# Mutating a minibinder against a bacterial peroxiredoxin

The target, a thioredoxin-dependent peroxiredoxin from Alphaproteobacteria: MPETGEIAPDFTLPRDDGPPLTLSDQRGQRVVLFFYPRDATAGCTAQARGFSERLDAFTALGTQVWGISRDSLASHARFREKHALRVPLLSDAQEPAENGVCALYGVWREKKLYGRVHMGILRSTFLIGADGRIAASWTGVRVPGHVDAVYDAIADTR

The starting 70-residue minibinder: DFTPRSHFRLFIEQYRDNRRDLPKDVRRGLREDGLAGVRRAIRAFRREQRLWMRDSLHELHVDFLGPDDQ

Modelled complex:
Amino acid sequence: MPETGEIAPDFTLPRDDGPPLTLSDQRGQRVVLFFYPRDATAGCTAQARGFSERLDAFTALGTQVWGISRDSLASHARFREKHALRVPLLSDAQEPAENGVCALYGVWREKKLYGRVHMGILRSTFLIGADGRIAASWTGVRVPGHVDAVYDAIADTR
Amino acid sequence: DFTPRSHFRLFIEQYRDNRRDLPKDVRRGLREDGLAGVRRAIRAFRREQRLWMRDSLHELHVDFLGPDDQ
């Protein structure tokens, strides 16, 4: 997993609502990357809607917000349409999971529930500074209060 | 605010929505490959629903019911 102060690993991923996005093209602006397990679960919906509803406030602080999962672009488009999401949704489904961006960021993890084990995305958020370095990270995120915590971290560094 | 009540509402709404598109996918499968296309559409729906349900239950536990399992 990349650490605070390191250059965030670069990538290019397709998005559901425009041309692909490349992280290194965004110097001069902050980028919030939120990795989420699966489109359209209640928690992922609440998280993505929360970032969408606060997007103007993030933009006022020179900050973009991108969601990343291993769902298809078609799934992202339905998710966006249903919930009027305003953030780009990036798909990490083009390569095997072990070679993808989720793995590169160390968030493709073993997850356990009631003794059953599977690989999945550990809900995590990275704040990338305008210089391309990781300014903060949240791992194993609980959705309640998270969007506000990310916003406050950015507002505190102005 | 995201609470157990709002979680349940979103879960039920999405459970219903996941089923809403199944007839359309089945009709497309039938047009493309007949009965084989129908079976593929149903298998794909069942797999996706199983994975969606698993991830929904995991996040419910993380957010509201207790610490993550190891």

The site centers on target residues P37 to A46, a loop running into a helix. Around it lie R78, K82 and H83, the K111 to H118 stretch, R123, and the V141 to P144 loop. The binder faces it with two helices and its terminal loops.

All structures and binding effects here are computed, not measured, and may be mistaken. Each variant is compared with the working design, the best so far, and mutations are always in the binder.

## F11→M + L51→M + R54→S + S56→D

What happens when R54, hydrogen-bonded to target H118, changes along with L51, which rests on target R38, and the marginal F11 and S56?

Binding is predicted to weaken sharply. S54 hardly reaches H118 and M51 leaves R38. D56 bonds to the target's A42 backbone, but binder E59 loses that bond, so the two acids may compete.

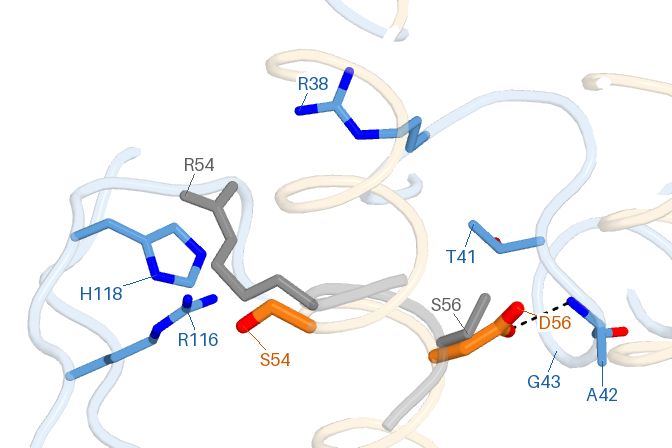
R54→S and S56→D near R38, A42 and H118, with old side chains gray, new ones orange and target residues blue. Each close-up shows one of several predicted models, with close polar atoms joined by dashes; the text counts only contacts that most of the models share.

## Q14→F + W52→R + L57→M + F64→W

W52 covers target R38, A40 and T41, while Q14 meets A40, L57 grazes L113 and F64 touches P144. How do their replacements fare?

They are expected to hurt badly. R52 keeps only A40, and W64 finds no lasting partner. Trading a broad ring for a positive charge near R38 is a plausible cause.

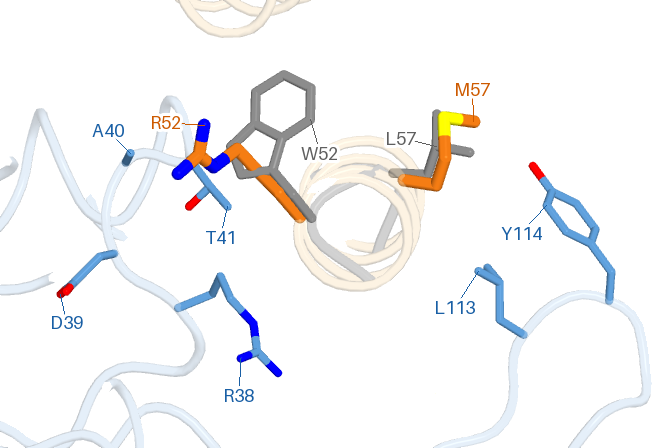
W52→R and L57→M with target R38, A40, T41 and L113.

## L10→M + L51→V + R54→H

What about milder swaps at L10, which lies against target A42 and T45, and at L51 and R54, beside R38 and H118?

Predicted binding again falls steeply. All three keep their main partners, although H54 lacks the hydrogen bond and binder D55 shifts from R38 toward K111. These modest changes do not readily explain the drop.

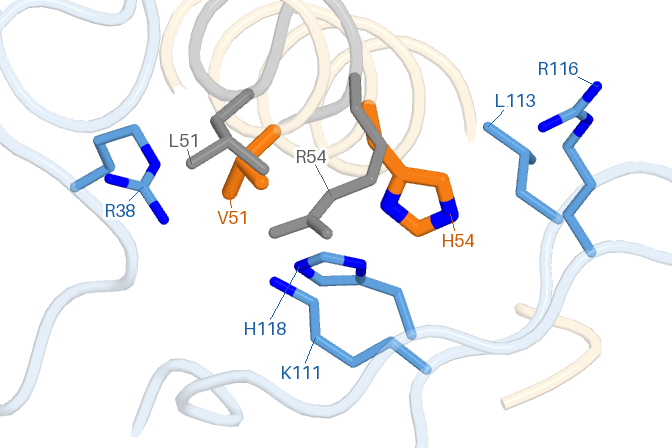
R54→H and L51→V with target R38, K111 and H118.

## F2→W + R54→F + S56→L + E59→K

F2 spans target A42, G43, A46, V143 and P144. E59 hydrogen-bonds to T41 and the A42 and G43 backbone, and pairs with R123. What if both change, along with R54 by H118 and S56 by T41?

The variant is predicted to bind far more weakly, with no reliable placement on the target. Its contacts cannot be read, but lysine would bring a positive charge to a spot suited to an acid.

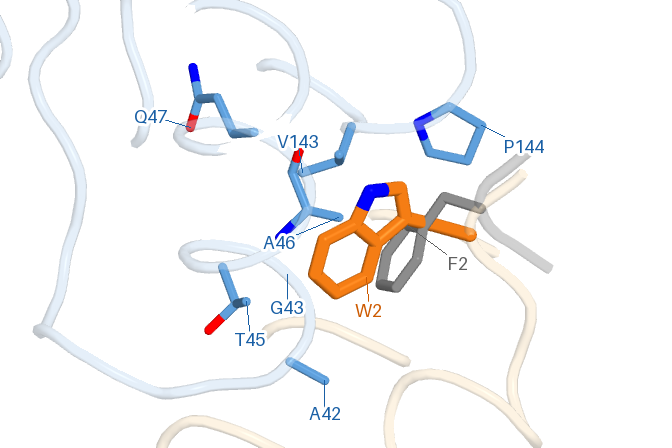
F2→W near target G43, A46 and V143, with the variant overlaid on the earlier design's pose.

## L10→A + L51→Q + D55→I + L57→A

D55 forms a salt bridge with target R38, and the three leucines reach A42, T45, R38 and, faintly, L113. What does replacing all four do?

A large loss of binding is expected, and the docking is again uncertain. Giving up a charge pair and much nonpolar surface together may be too costly.

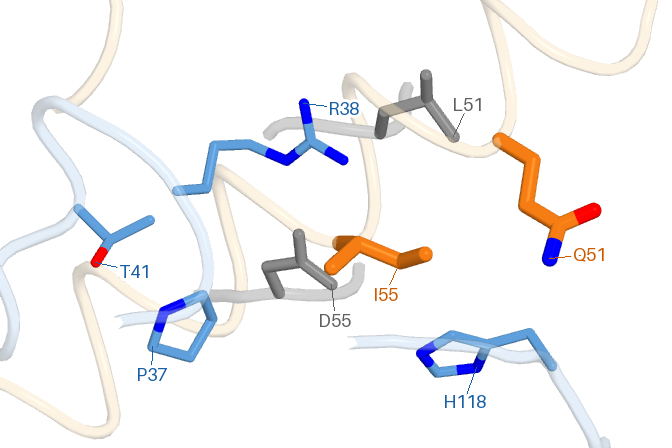
D55→I and L51→Q near target R38, with the variant superimposed on the earlier design's pose.

## F2→W + L10→K + L51→F

How do larger rings at F2 and L51, plus lysine at L10, suit their patches around target A42 and R38?

The combination is predicted to weaken binding. F51 retains R38, but W2 loses A42 and A46, and K10 loses T45. The target's small side chains there may fit the original residues more closely.

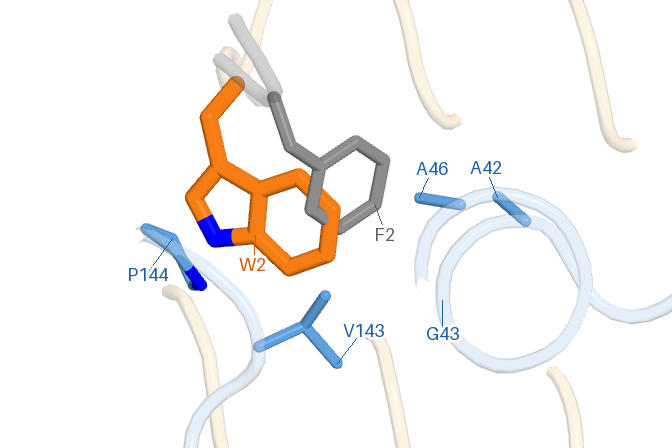
F2→W with target A42, A46, V143 and P144.

## D17→S + H58→V + D69→P

D17 pairs with target K82, H58 lies against K111 and L113, and D69 touches K112. What comes of changing this trio?

The variant is predicted to strengthen binding and becomes the working design, with all three mutations kept. S17 hydrogen-bonds to K82, V58 sits on L113 and P69 meets Y114. Binder L57 and D68 also engage L113 and Y114, suggesting that nonpolar side chains and a stiffer tail suit this exposed hydrophobic patch.

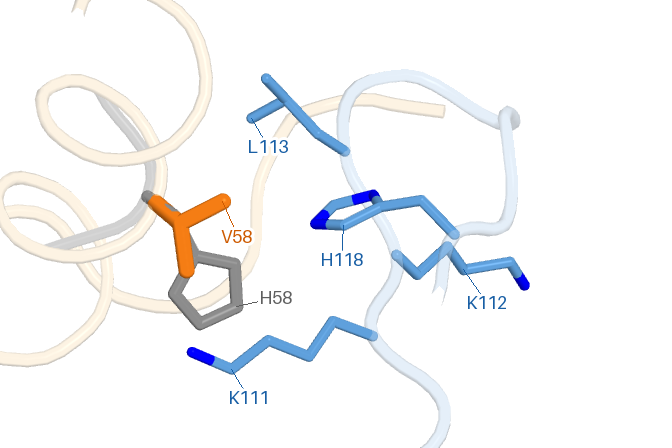
H58→V with target K111, L113 and H118.

## Q14→N + P23→V + L60→F + D68→E

Q14 touches target A40, D68 holds L113 and Y114, and P23 and L60 have no stable target partners. Where does this set lead?

It is expected to help, and all four mutations enter the working design. N14 hydrogen-bonds to the target's A40 backbone, T45 and H83, while E68 only brushes K111. Binder D21 and D25 now reach target R78. The shorter amide seems well placed, and removing a proline may steady the first helix, but neither is tested alone.

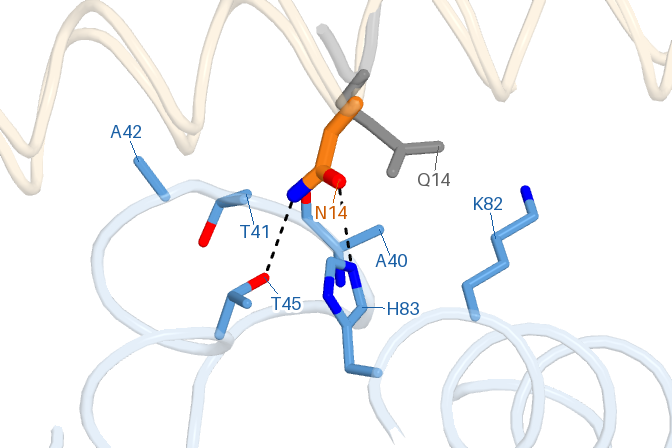
Q14→N with target A40, T45 and H83.

## D25→H + R28→P + E59→G

D25 pairs with target R78, R28 sits near that same positive charge, and E59 bonds to T41 through G43 and to R123. What follows when all three change?

Weaker binding is predicted. G59 and P28 lose touch with the target, and H25 only skims R78. The missing glutamate network is a likely cause, though proline and glycine can also destabilize helices.

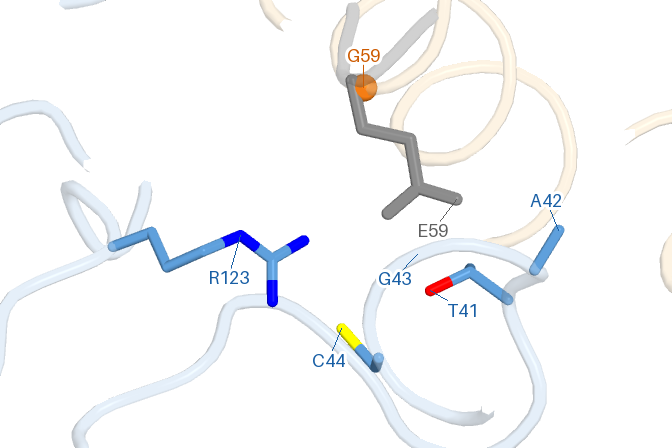
E59→G with target T41, A42, G43 and R123.

## R54→K + L57→M + E68→L

R54 contacts target L113 and H118, L57 leans on L113, and E68 grazes K111. Does this exchange shift anything?

Predicted binding is essentially unchanged, so the working design stays. K54 touches H118 without a hydrogen bond, M57 loosens from L113 and L68 moves onto it. Binder D55 picks up H118 and K111, perhaps compensating. The R54 hydrogen bond thus appears dispensable.

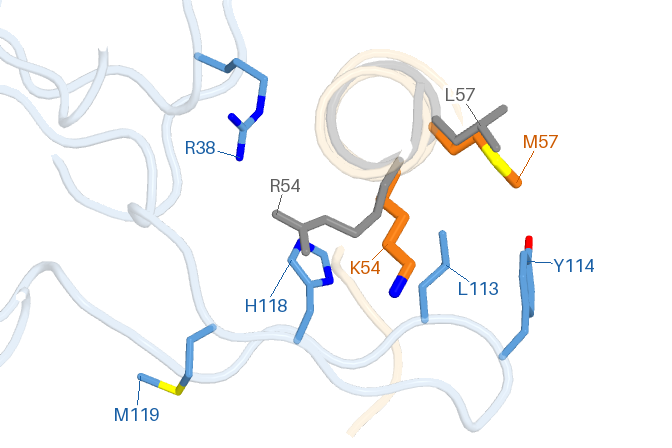
R54→K and L57→M with target L113 and H118.

## E13→I + R54→E + E59→R

What if R54, by target H118, and E59, paired with R123, swap charges while E13, at the edge of R49 and H83, turns nonpolar?

The expected damage to binding is severe. E54 finds a salt bridge with target R116, but R59 lands near positive K111 and R123 and lacks the glutamate's bonds. Repulsion probably contributes.

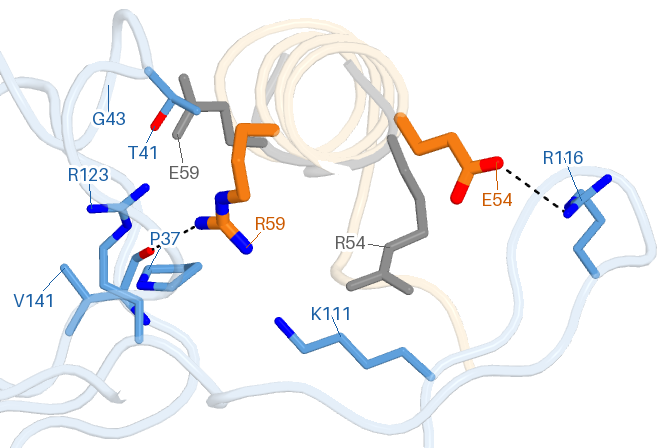
E59→R and R54→E with target K111, R116 and R123.

## H7→F + L57→I + P69→L

H7 touches target A42, and L57 and P69 both touch L113. What difference do other nonpolar shapes make?

Very little, by prediction, and the mutations are not kept. F7 and I57 hold the same partners, while L69 drifts toward Y114. These positions seem tolerant.

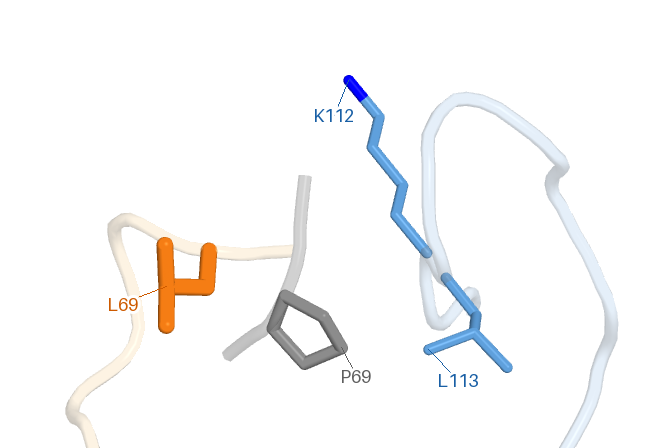
P69→L with target K112 and L113.

## L10→H + N14→E + S56→A + E59→S

L10 and N14 flank target T45, S56 grazes T41, and E59 links G43 and R123. How does this mix perform?

It is expected to hurt. H10 bonds to the target's A40 backbone and E14 pairs with K82, but S59 scarcely reaches G43 or R123. The new bonds apparently fail to repay what is lost.

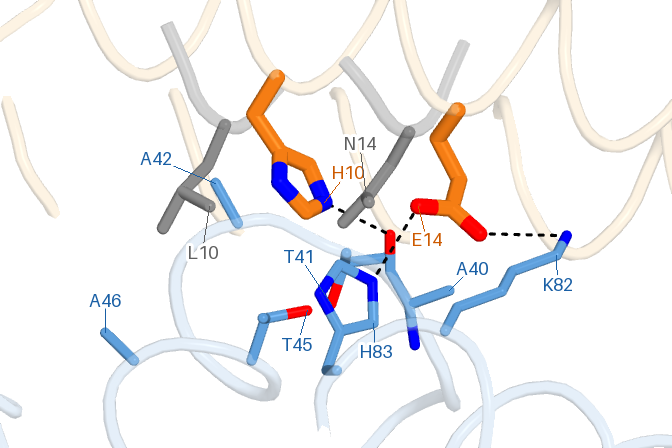
L10→H and N14→E with target A40, T45, K82 and H83.

## L10→H + D21→E + E68→D

With E59 left alone, what happens on changing L10, against target A42, T45 and A46, plus D21, by R78 and K82, and E68, near K111?

Binding is predicted to weaken. H10 bonds to the A40 backbone while binder N14 loses it, suggesting competition for one partner. E21 also gives up the K82 salt bridge, and D68 makes no lasting contact.

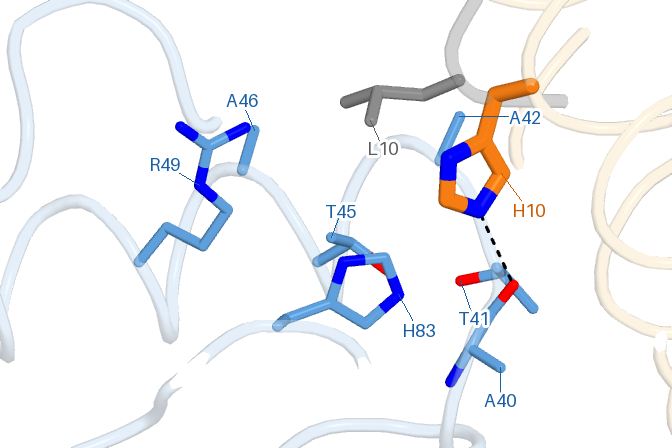
L10→H with target A40, A42, T45 and A46.

## F11→L + N14→Q + E59→D + D63→R

D63 lies along target R142 to P144 and bonds to the V143 backbone. What if it changes with N14 by T45, E59 by R123, and F11 at the fringe of A42?

The prediction is a major loss of binding. D59 keeps R123 and G43 but misses T41 and A42. Q14 lacks the asparagine's hydrogen bonds, and R63 loses V143. Side-chain length seems to matter as well as charge.

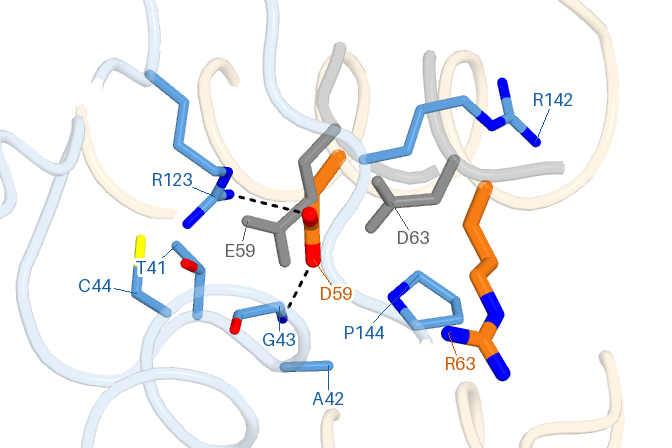
E59→D and D63→R with target T41, G43, R123 and R142.

## F2→L + N18→L + D25→N

F2 bridges the target's A42 and V143 regions, N18 brushes A40 and K82, and D25 pairs with R78. What is the effect of replacing them?

Expected binding stays about level, and the working design stands. L2 keeps A46 and V143, while L18 and N25 make no persistent contacts. Neither the ring nor this outer salt bridge appears essential.

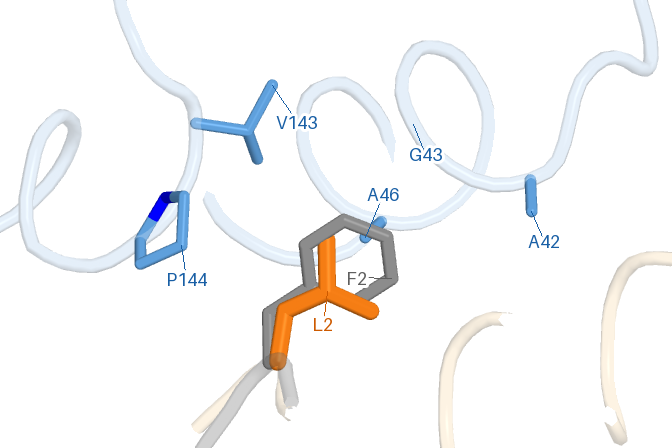
F2→L with target A46, V143 and P144.

## What this target wants

The best design carries Q14→N + D17→S + P23→V + H58→V + L60→F + D68→E + D69→P. It is predicted to bind better than the start, with a confidently modelled interface.

Its sequence: DFTPRSHFRLFIENYRSNRRDLVKDVRRGLREDGLAGVRRAIRAFRREQRLWMRDSLVEFHVDFLGPEPQ

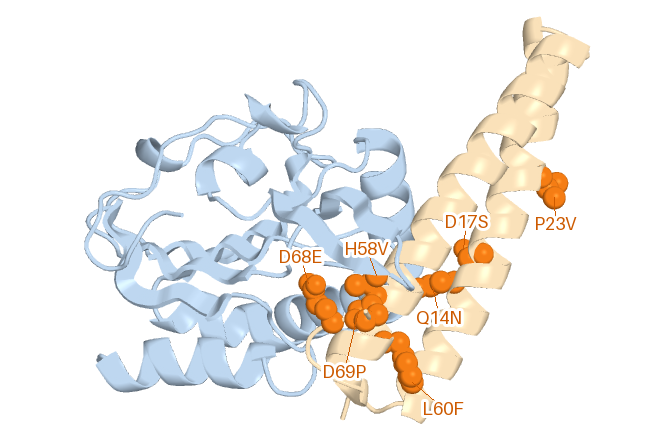
The final complex, target pale blue and binder pale orange, with side chains that differ from the start as orange spheres.

Mutations always come in groups here, so single-position lessons are inferences. The predictions favor glutamate at binder position 59, long enough to join the target's T41 to G43 segment and R123. Every variant replacing it is expected to bind worse. They also favor W52 over target A40 and T41, L51 and D55 against R38, and D63 along the V143 backbone. At position 54, the long basic side chains, arginine and lysine, fare best.

On the first helix, the predictions favor leucine at 10 and asparagine at 14, with S17 and D21 facing target K82. Position 2 suits phenylalanine or leucine, and nonpolar residues at 57 and 58 suit target L113. Positions 7, 25 and 69 look more forgiving.

The predictions argue against positive charge at 52, 59 or 63, tryptophan at 2, and new polar groups that compete for target backbone the binder already holds.